The target was phage baseplate assembly protein V from Bacillota.

Target sequence: MLGGLLMIRVGIVRSIDEIRAVARVEFPDTSVVSAEYQILVRGSLKNKDYWLPSIEEEVLCVLTEQKQGFIIGALYSDGDTPPVQSRTKRHMKFEDGTTLDYDTSNSTLTIQAVGPINIKASGDINVQGDVVADGISLKYHTHDETSTVTSKPNGGG

Starting minibinder sequence: SNNRVRIRSEADARALNGSIAKQGDFEVTPKVLEKLKDYFLEAIGEDAVLTRDEARERLFKLFNYFFPATDDEKILAAVDAALDQ

Co-folded model of the target and the binder:
């Protein structure tokens, strides 16, 4: 009587198809490279999630009794250590050094972008508080007046 | 009279595993073949003599572990074809 075998195995990502969101992995113990495995996501129908592993990333794989393979997550290791060491943080770090960080210990949301930050909305961006750019307050800045146009805001650099 | 499979060396193990890979059209690099041989020898020990049924069972488990997406019937057919040679 034949039956499928449920397996859970660690694999190393060897190739990725970005369009179909699948990857092939090598199993280090056997050196066999898998067929294309789907990557587990938090939403696929209406709300969608897109985050693929990298080539060489250590991932956890499930092979179902129907002999289908899935990548269900990545693993930190001695060679690929966590980017932060605090339970109070929710943190994402990108290859280019960009980070998104929320820390419940001081209730601070931090965005450190290596490149530009683009914000597009079909309506207003409403700010309660102030916006400060290089020490110049949007709410309280002043201008000198000399003719039909004003100078740059006072108080900045 | 006895339907026995004799594995006396690494070369015997490699040849048997290679025959199965060929019969089943498994994609087997030299590195994979070497690991197949290592796993098989670890399971059966040195200078092994197995019944055909024992060899069949161990080779099935070995190839199922290495190629878990392959249908059981395809693995067994490849094993049976190799053992019949």
């Amino acid at each position: 009587m034949l039956g499928g075998l449920l397996m859970i195995r660690v694999g190393i990502v060897r190739s990725i198809d970005e369009i179909r969101a699948v990857a092939r992995v090598e199993f280090p113990d056997t050196s066999v490279v898998s067929a294309e495995y789907q990557i587990l996501v938090r939403g696929s129908l209406k709300n969608k999630d897109y985050w693929l592993p990298s080539i060489e990333e250590e991932v956890l794989c499930v092979l179902t009794e129907q002999k289908q393979g899935f990548i269900i997550g990545a693993l930190y290791s001695d060679g690929d250590t966590p980017p932060v060491q605090s339970r109070t943080k929710r943190h994402m770090k990108f290859e280019d050094g960009t980070t998104l960080d929320y820390d419940t210990s001081n209730s601070t949301l931090t965005i450190q972008a290596v490149g530009p930050i683009n914000i597009k909305a079909s309506g207003d961006i409403n700010v309660q508080g102030d916006v400060v750019a290089d020490g110049i307050s949007l709410k309280y800045h002043t201008h000198d007046e000399t003719s039909t146009v004003t100078s740059k805001p006072n108080g900045g650099g | 009279s006895n339907n026995r499979v004799r594995i006396r060396s690494e070369a015997d193990a490699r040849a048997l595993n290679g025959s199965i890979a060929k019969q089943g059209d498994f994609e087997v690099t030299p590195k994979v073949l070497e690991k197949l041989k290592d796993y098989f020898l670890e399971a059966i020990g040195e200078d092994a003599v197995l019944t055909r049924d024992e060899a069949r069972e161990r080779l099935f488990k070995l190839f199922n572990y290495f190629f878990p997406a392959t249908d059981d019937e395809k693995i067994l057919a490849a094993v049976d074809a190799a053992l019949d040679q």

All structures and binding outcomes were computed, and none was tested by experiment.

The first mutant was F66D+L76Q. Binder Phe66, in helix 3, lay against target Thr30 and Val32, while Leu76, in helix 4, had no stable target contact. The pair was predicted to bind more weakly, and the starting design remained the current lead. No reliable binding pose emerged, possibly because a carboxylate suited that largely nonpolar patch poorly, although Gln76 may also have disturbed the fold.

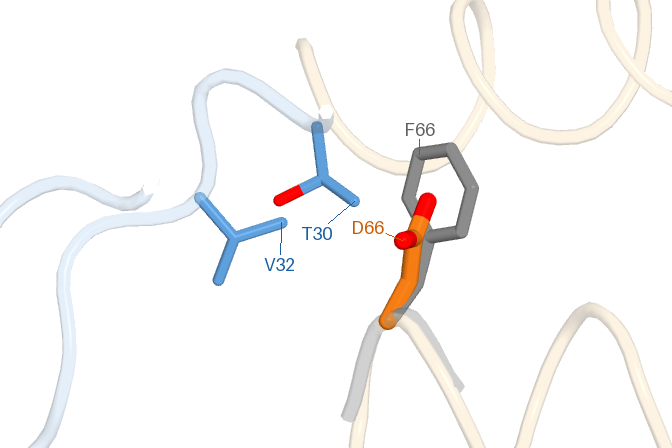
F66D, overlaid on the earlier design's pose near target Thr30 and Val32, with the old side chain gray, the new one orange and target residues blue. Dashes in these pictures mark polar contacts in a single prediction; a bond that most other predictions lack is treated as absent in the text.

V32F+P68V altered binder Val32, which touched target Ser31 and Val32 from helix 2, and loop residue Pro68, which met target Leu63 and hydrogen-bonded through its backbone to target Lys67. This mutant came out behind in the prediction. Its placement was uncertain; crowding by the larger Phe32 was one possible cause.

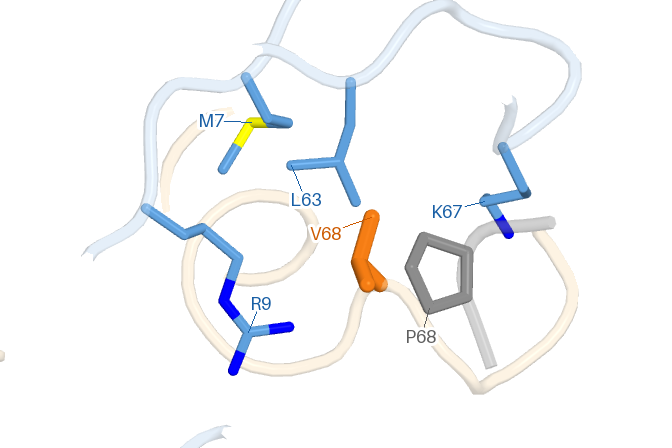
P68V beside target Met7, Arg9, Leu63 and Lys67.

K22E+A48S changed binder residues in helix 1 and strand 2, neither in steady contact with the target. The pair was computed to be favorable and became the current lead. Neither new side chain engaged the target, so the contacts did not explain the gain.

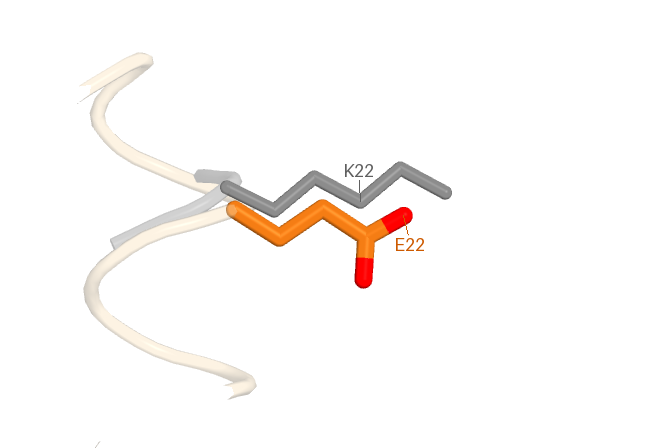
K22E, with no target residue near enough to draw.

In K31H+Y65R+D72S, the replaced Lys31 had touched target Ser31, and Asp72 had formed a salt bridge with target Lys67. Binder Tyr65 had rested against target Met7, Arg9, Asp29 and Thr30, hydrogen-bonding to Asp29 and, through its backbone, to Arg9. The combination was expected to reduce affinity sharply. No dependable pose was found, perhaps because an aromatic anchor gave way to a positive charge beside target Arg9, though that mutation was not isolated.

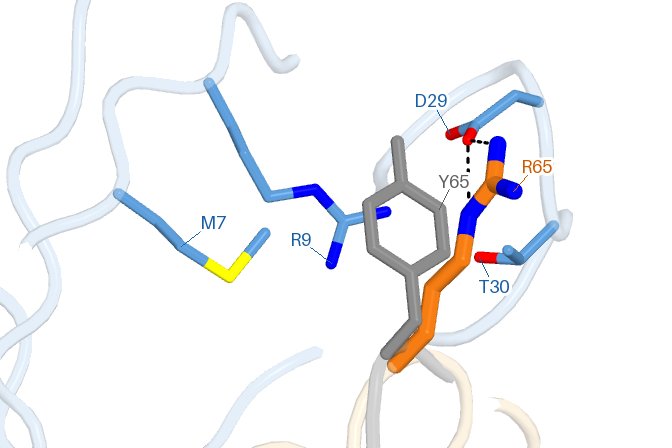
Y65R among target Met7, Arg9, Asp29 and Thr30.

F66I+P68A+D72K replaced the binder ring on target Thr30 and Val32, the proline contacting target Met7, Leu63 and Lys67, and the aspartate paired with that lysine. It came out far behind in the prediction and could not be placed reliably. Lost packing and repulsion between binder Lys72 and target Lys67 were plausible contributors.

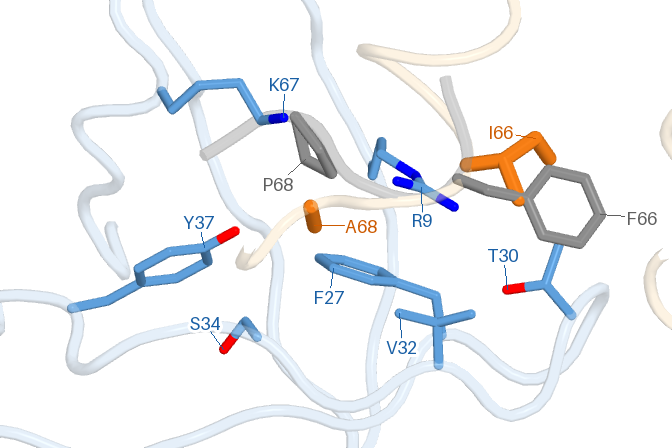
P68A and F66I near target Phe27, Thr30, Val32, Tyr37 and Lys67.

K31R+D72P again changed the binder's partners for target Ser31 and Lys67. Much weaker binding was predicted, with no settled pose. Arginine preserved the charge at position 31, so suspicion fell more on proline, which could not form the salt bridge and may have distorted helix 4.

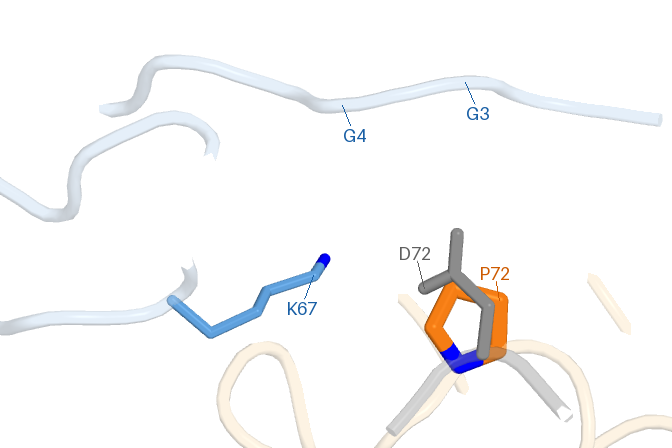
D72P beside target Gly3, Gly4 and Lys67.

V32Q+N64S+P68M involved binder Val32, on target Ser31 and Val32; Asn64, hydrogen-bonded to target Lys67; and Pro68, against target Met7, Leu63 and Lys67. Together the mutations were expected to hurt substantially. The binding arrangement was unresolved, and replacing compact nonpolar residues with longer, flexible ones may have spoiled the fit.

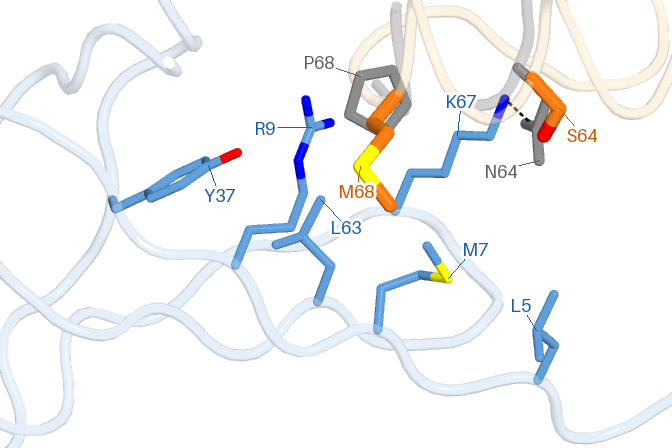
P68M and N64S near target Met7, Arg9, Leu63 and Lys67.

Next came K35R+A69L+I75V. Binder Lys35 had contacted target Thr30 and hydrogen-bonded to Ser31 and the Pro28 backbone; binder Ala69 had only grazed target Lys67, and Ile75 had no lasting contact. Predicted binding was essentially unchanged, so the current lead stayed. Leu69 reached target Tyr37, Leu63, Lys67 and Gln68, while Arg35 kept the Thr30 and Ser31 contacts but lost Pro28. Binder Tyr39 and Asn64 also lost hydrogen bonds, and Tyr65 its packing against target Arg9, so gains and losses may have canceled.

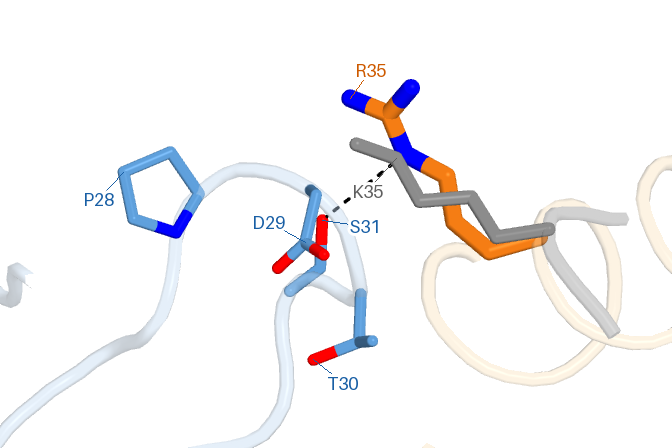
K35R beside target Pro28, Asp29, Thr30 and Ser31.

E10S+K61E+A69D changed two binder helix residues lacking steady target contacts, along with the loop alanine that brushed target Lys67. The mutant was predicted to bind much more tightly and became the current lead. Asp69 nestled against target Ala35 and Tyr37, hydrogen-bonding to the backbone of the former and the side chain of the latter, while binder Pro68 lost its bond to target Lys67. A short acceptor reaching both donors offered the likeliest explanation, although the accompanying mutations could have contributed.

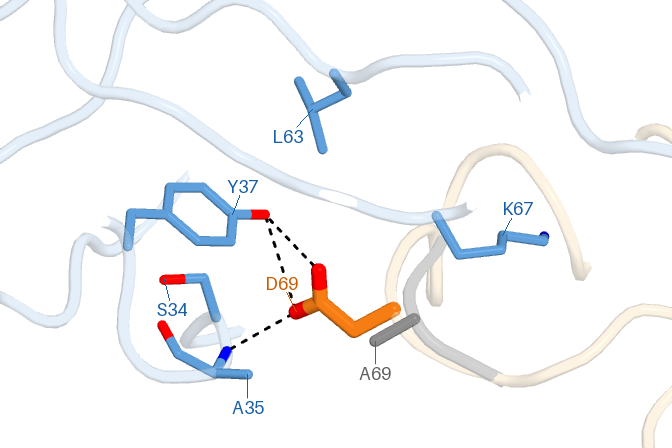
A69D among target Ser34, Ala35, Tyr37, Leu63 and Lys67.

P68Q+D69H+I75E replaced that aspartate, together with binder Pro68, on target Leu63, and Ile75, now marginally touching target Lys67. The set was computed to be strongly unfavorable and gave no trustworthy pose. Histidine may have failed to reproduce the aspartate's hydrogen bonds, and polar glutamine may have matched the leucine poorly.

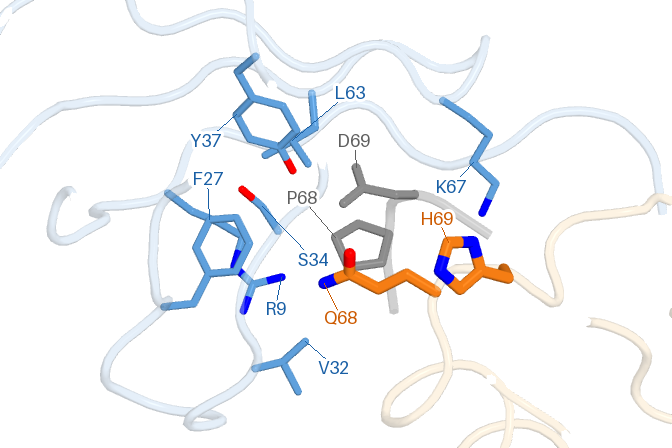
P68Q and D69H, overlaid on the earlier design's pose near target Ser34, Tyr37, Leu63 and Lys67.

V32P+P68A+D72N altered the binder residues resting on target Ser31, Val32 and Leu63, plus Asp72, which by now bonded to the target Gly3 and Gly4 backbones as well as Lys67. Affinity was expected to fall. Pro32 kept the valine's contacts, while Ala68 lost target Leu63 but made a backbone bond to Lys67. Asn72 hydrogen-bonded to target Gly3 and Lys67 without a salt bridge. Reduced packing, weaker charge pairing or proline strain in helix 2 could have contributed.

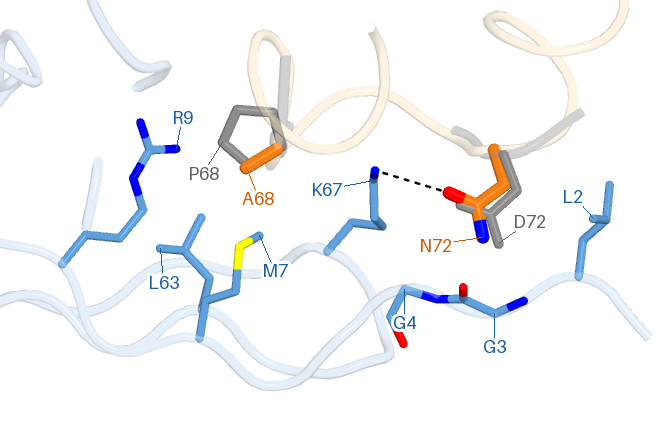
D72N and P68A near target Gly3, Gly4, Leu63 and Lys67.

F67W+D69L changed the binder loop at Phe67, which touched target Val32, and Asp69, which bonded to target Ala35 and Tyr37. In the prediction it fell far behind the current lead. Trp67 still met target Val32, and Leu69 contacted target Tyr37, Lys67 and Gln68 without the aspartate's hydrogen bonds. New polar contacts appeared elsewhere, but binder Lys31 and Lys35 lost interactions. Since leucine had earlier replaced alanine in a neutral mutant, losing aspartate seemed more costly than gaining leucine, though tryptophan's share was unknown.

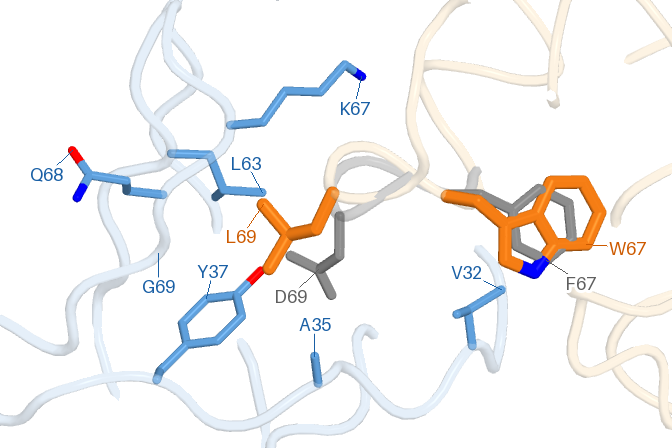
D69L and F67W beside target Val32, Ala35, Tyr37, Lys67 and Gln68.

P68V+D72S revisited the binder proline on target Leu63 and the aspartate bound to target Gly3, Gly4 and Lys67. The pair was computed to be roughly neutral and was not carried forward. Val68 touched target Phe27 and Leu63, and Ser72 touched target Leu2 and kept the Gly3 bond. New hydrogen bonds from binder Asn64 to target Gly3 and Lys67, and from the binder Phe67 backbone to that lysine, may have offset the lost salt bridge and reduced packing by binder Tyr65 and Phe67.

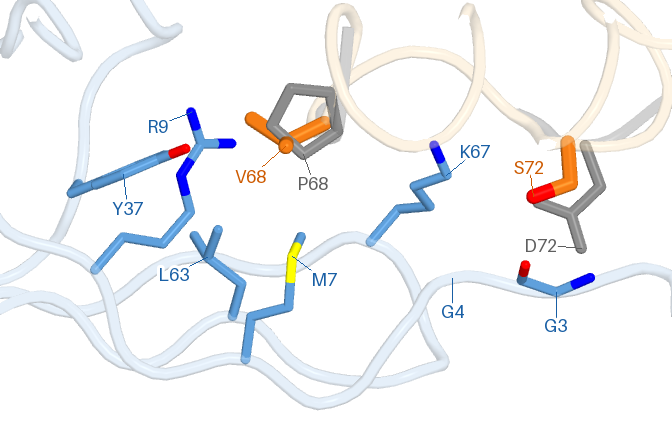
P68V and D72S near target Gly3, Gly4, Leu63 and Lys67.

N17L+I20V+I44V affected binder positions in helices 1 and 2 with no persistent target contact. Predicted affinity barely moved, and the current lead was retained. The replacements likewise stayed off the interface.

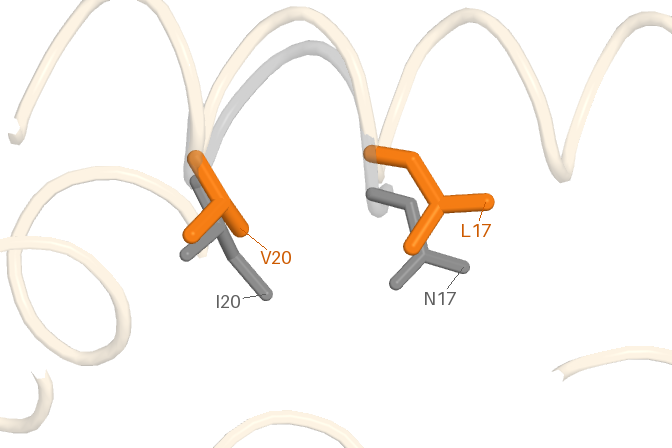
N17L and I20V, with no target residue within drawing range.

K31F+F60Y+F67R replaced binder Lys31, on target Ser31; Phe60, which had no stable target contact; and Phe67, on target Val32. This combination was expected to hurt binding greatly. Phe31 still touched target Ser31 and Tyr60 bonded to the target Gly3 backbone, but Arg67 only skimmed target Lys67. Binder Val32 lost its contacts and Lys35 its bond to target Pro28, suggesting that added contacts could not compensate for loosened packing around target Val32.

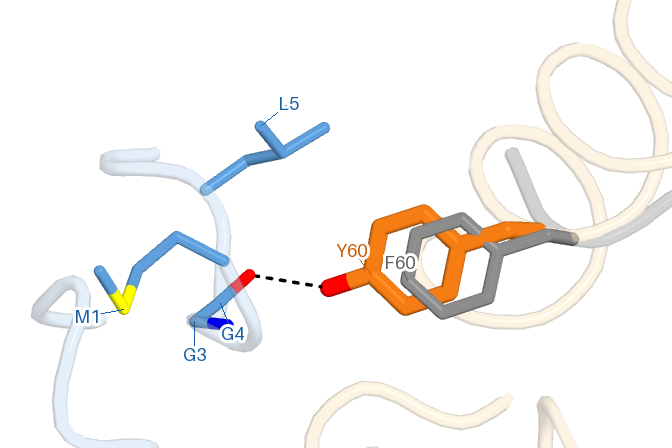
F60Y beside target Met1, Gly3, Gly4 and Leu5.

The best design overall carried E10S+K22E+A48S+K61E+A69D. It came out far ahead of the starting design in the prediction, with a confidently modelled interface.

Final sequence: SNNRVRIRSSADARALNGSIAEQGDFEVTPKVLEKLKDYFLEAIGEDSVLTRDEARERLFELFNYFFPDTDDEKILAAVDAALDQ

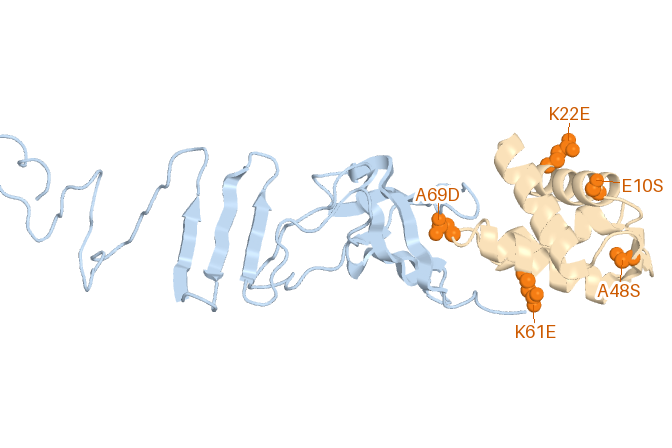
The final complex, with the target pale blue, the binder pale orange and side chains differing from the start as orange spheres.

Overall, the predictions favored nonpolar packing flanked by hydrogen bonds, although no mutation was tested alone. The favored binder kept aromatic Tyr65 against target Met7, Arg9, Asp29 and Thr30, and gathered Phe66, Phe67 and its own compact Val32 around target Val32. Binder Lys31 and Lys35 engaged the target loop from Pro28 to Ser31. Position 68 suited proline, or in one context valine, against target Leu63, and position 69 favored aspartate directed at target Ala35 and Tyr37. Binder Asn64, the Thr70 backbone and Asp72 supplied polar partners for target Lys67, with serine tolerated at 72 alongside Val68. The predictions disfavored combinations that put charges at binder positions 65 to 67, replaced its Val32 or Asp69, or introduced lysine or proline at 72.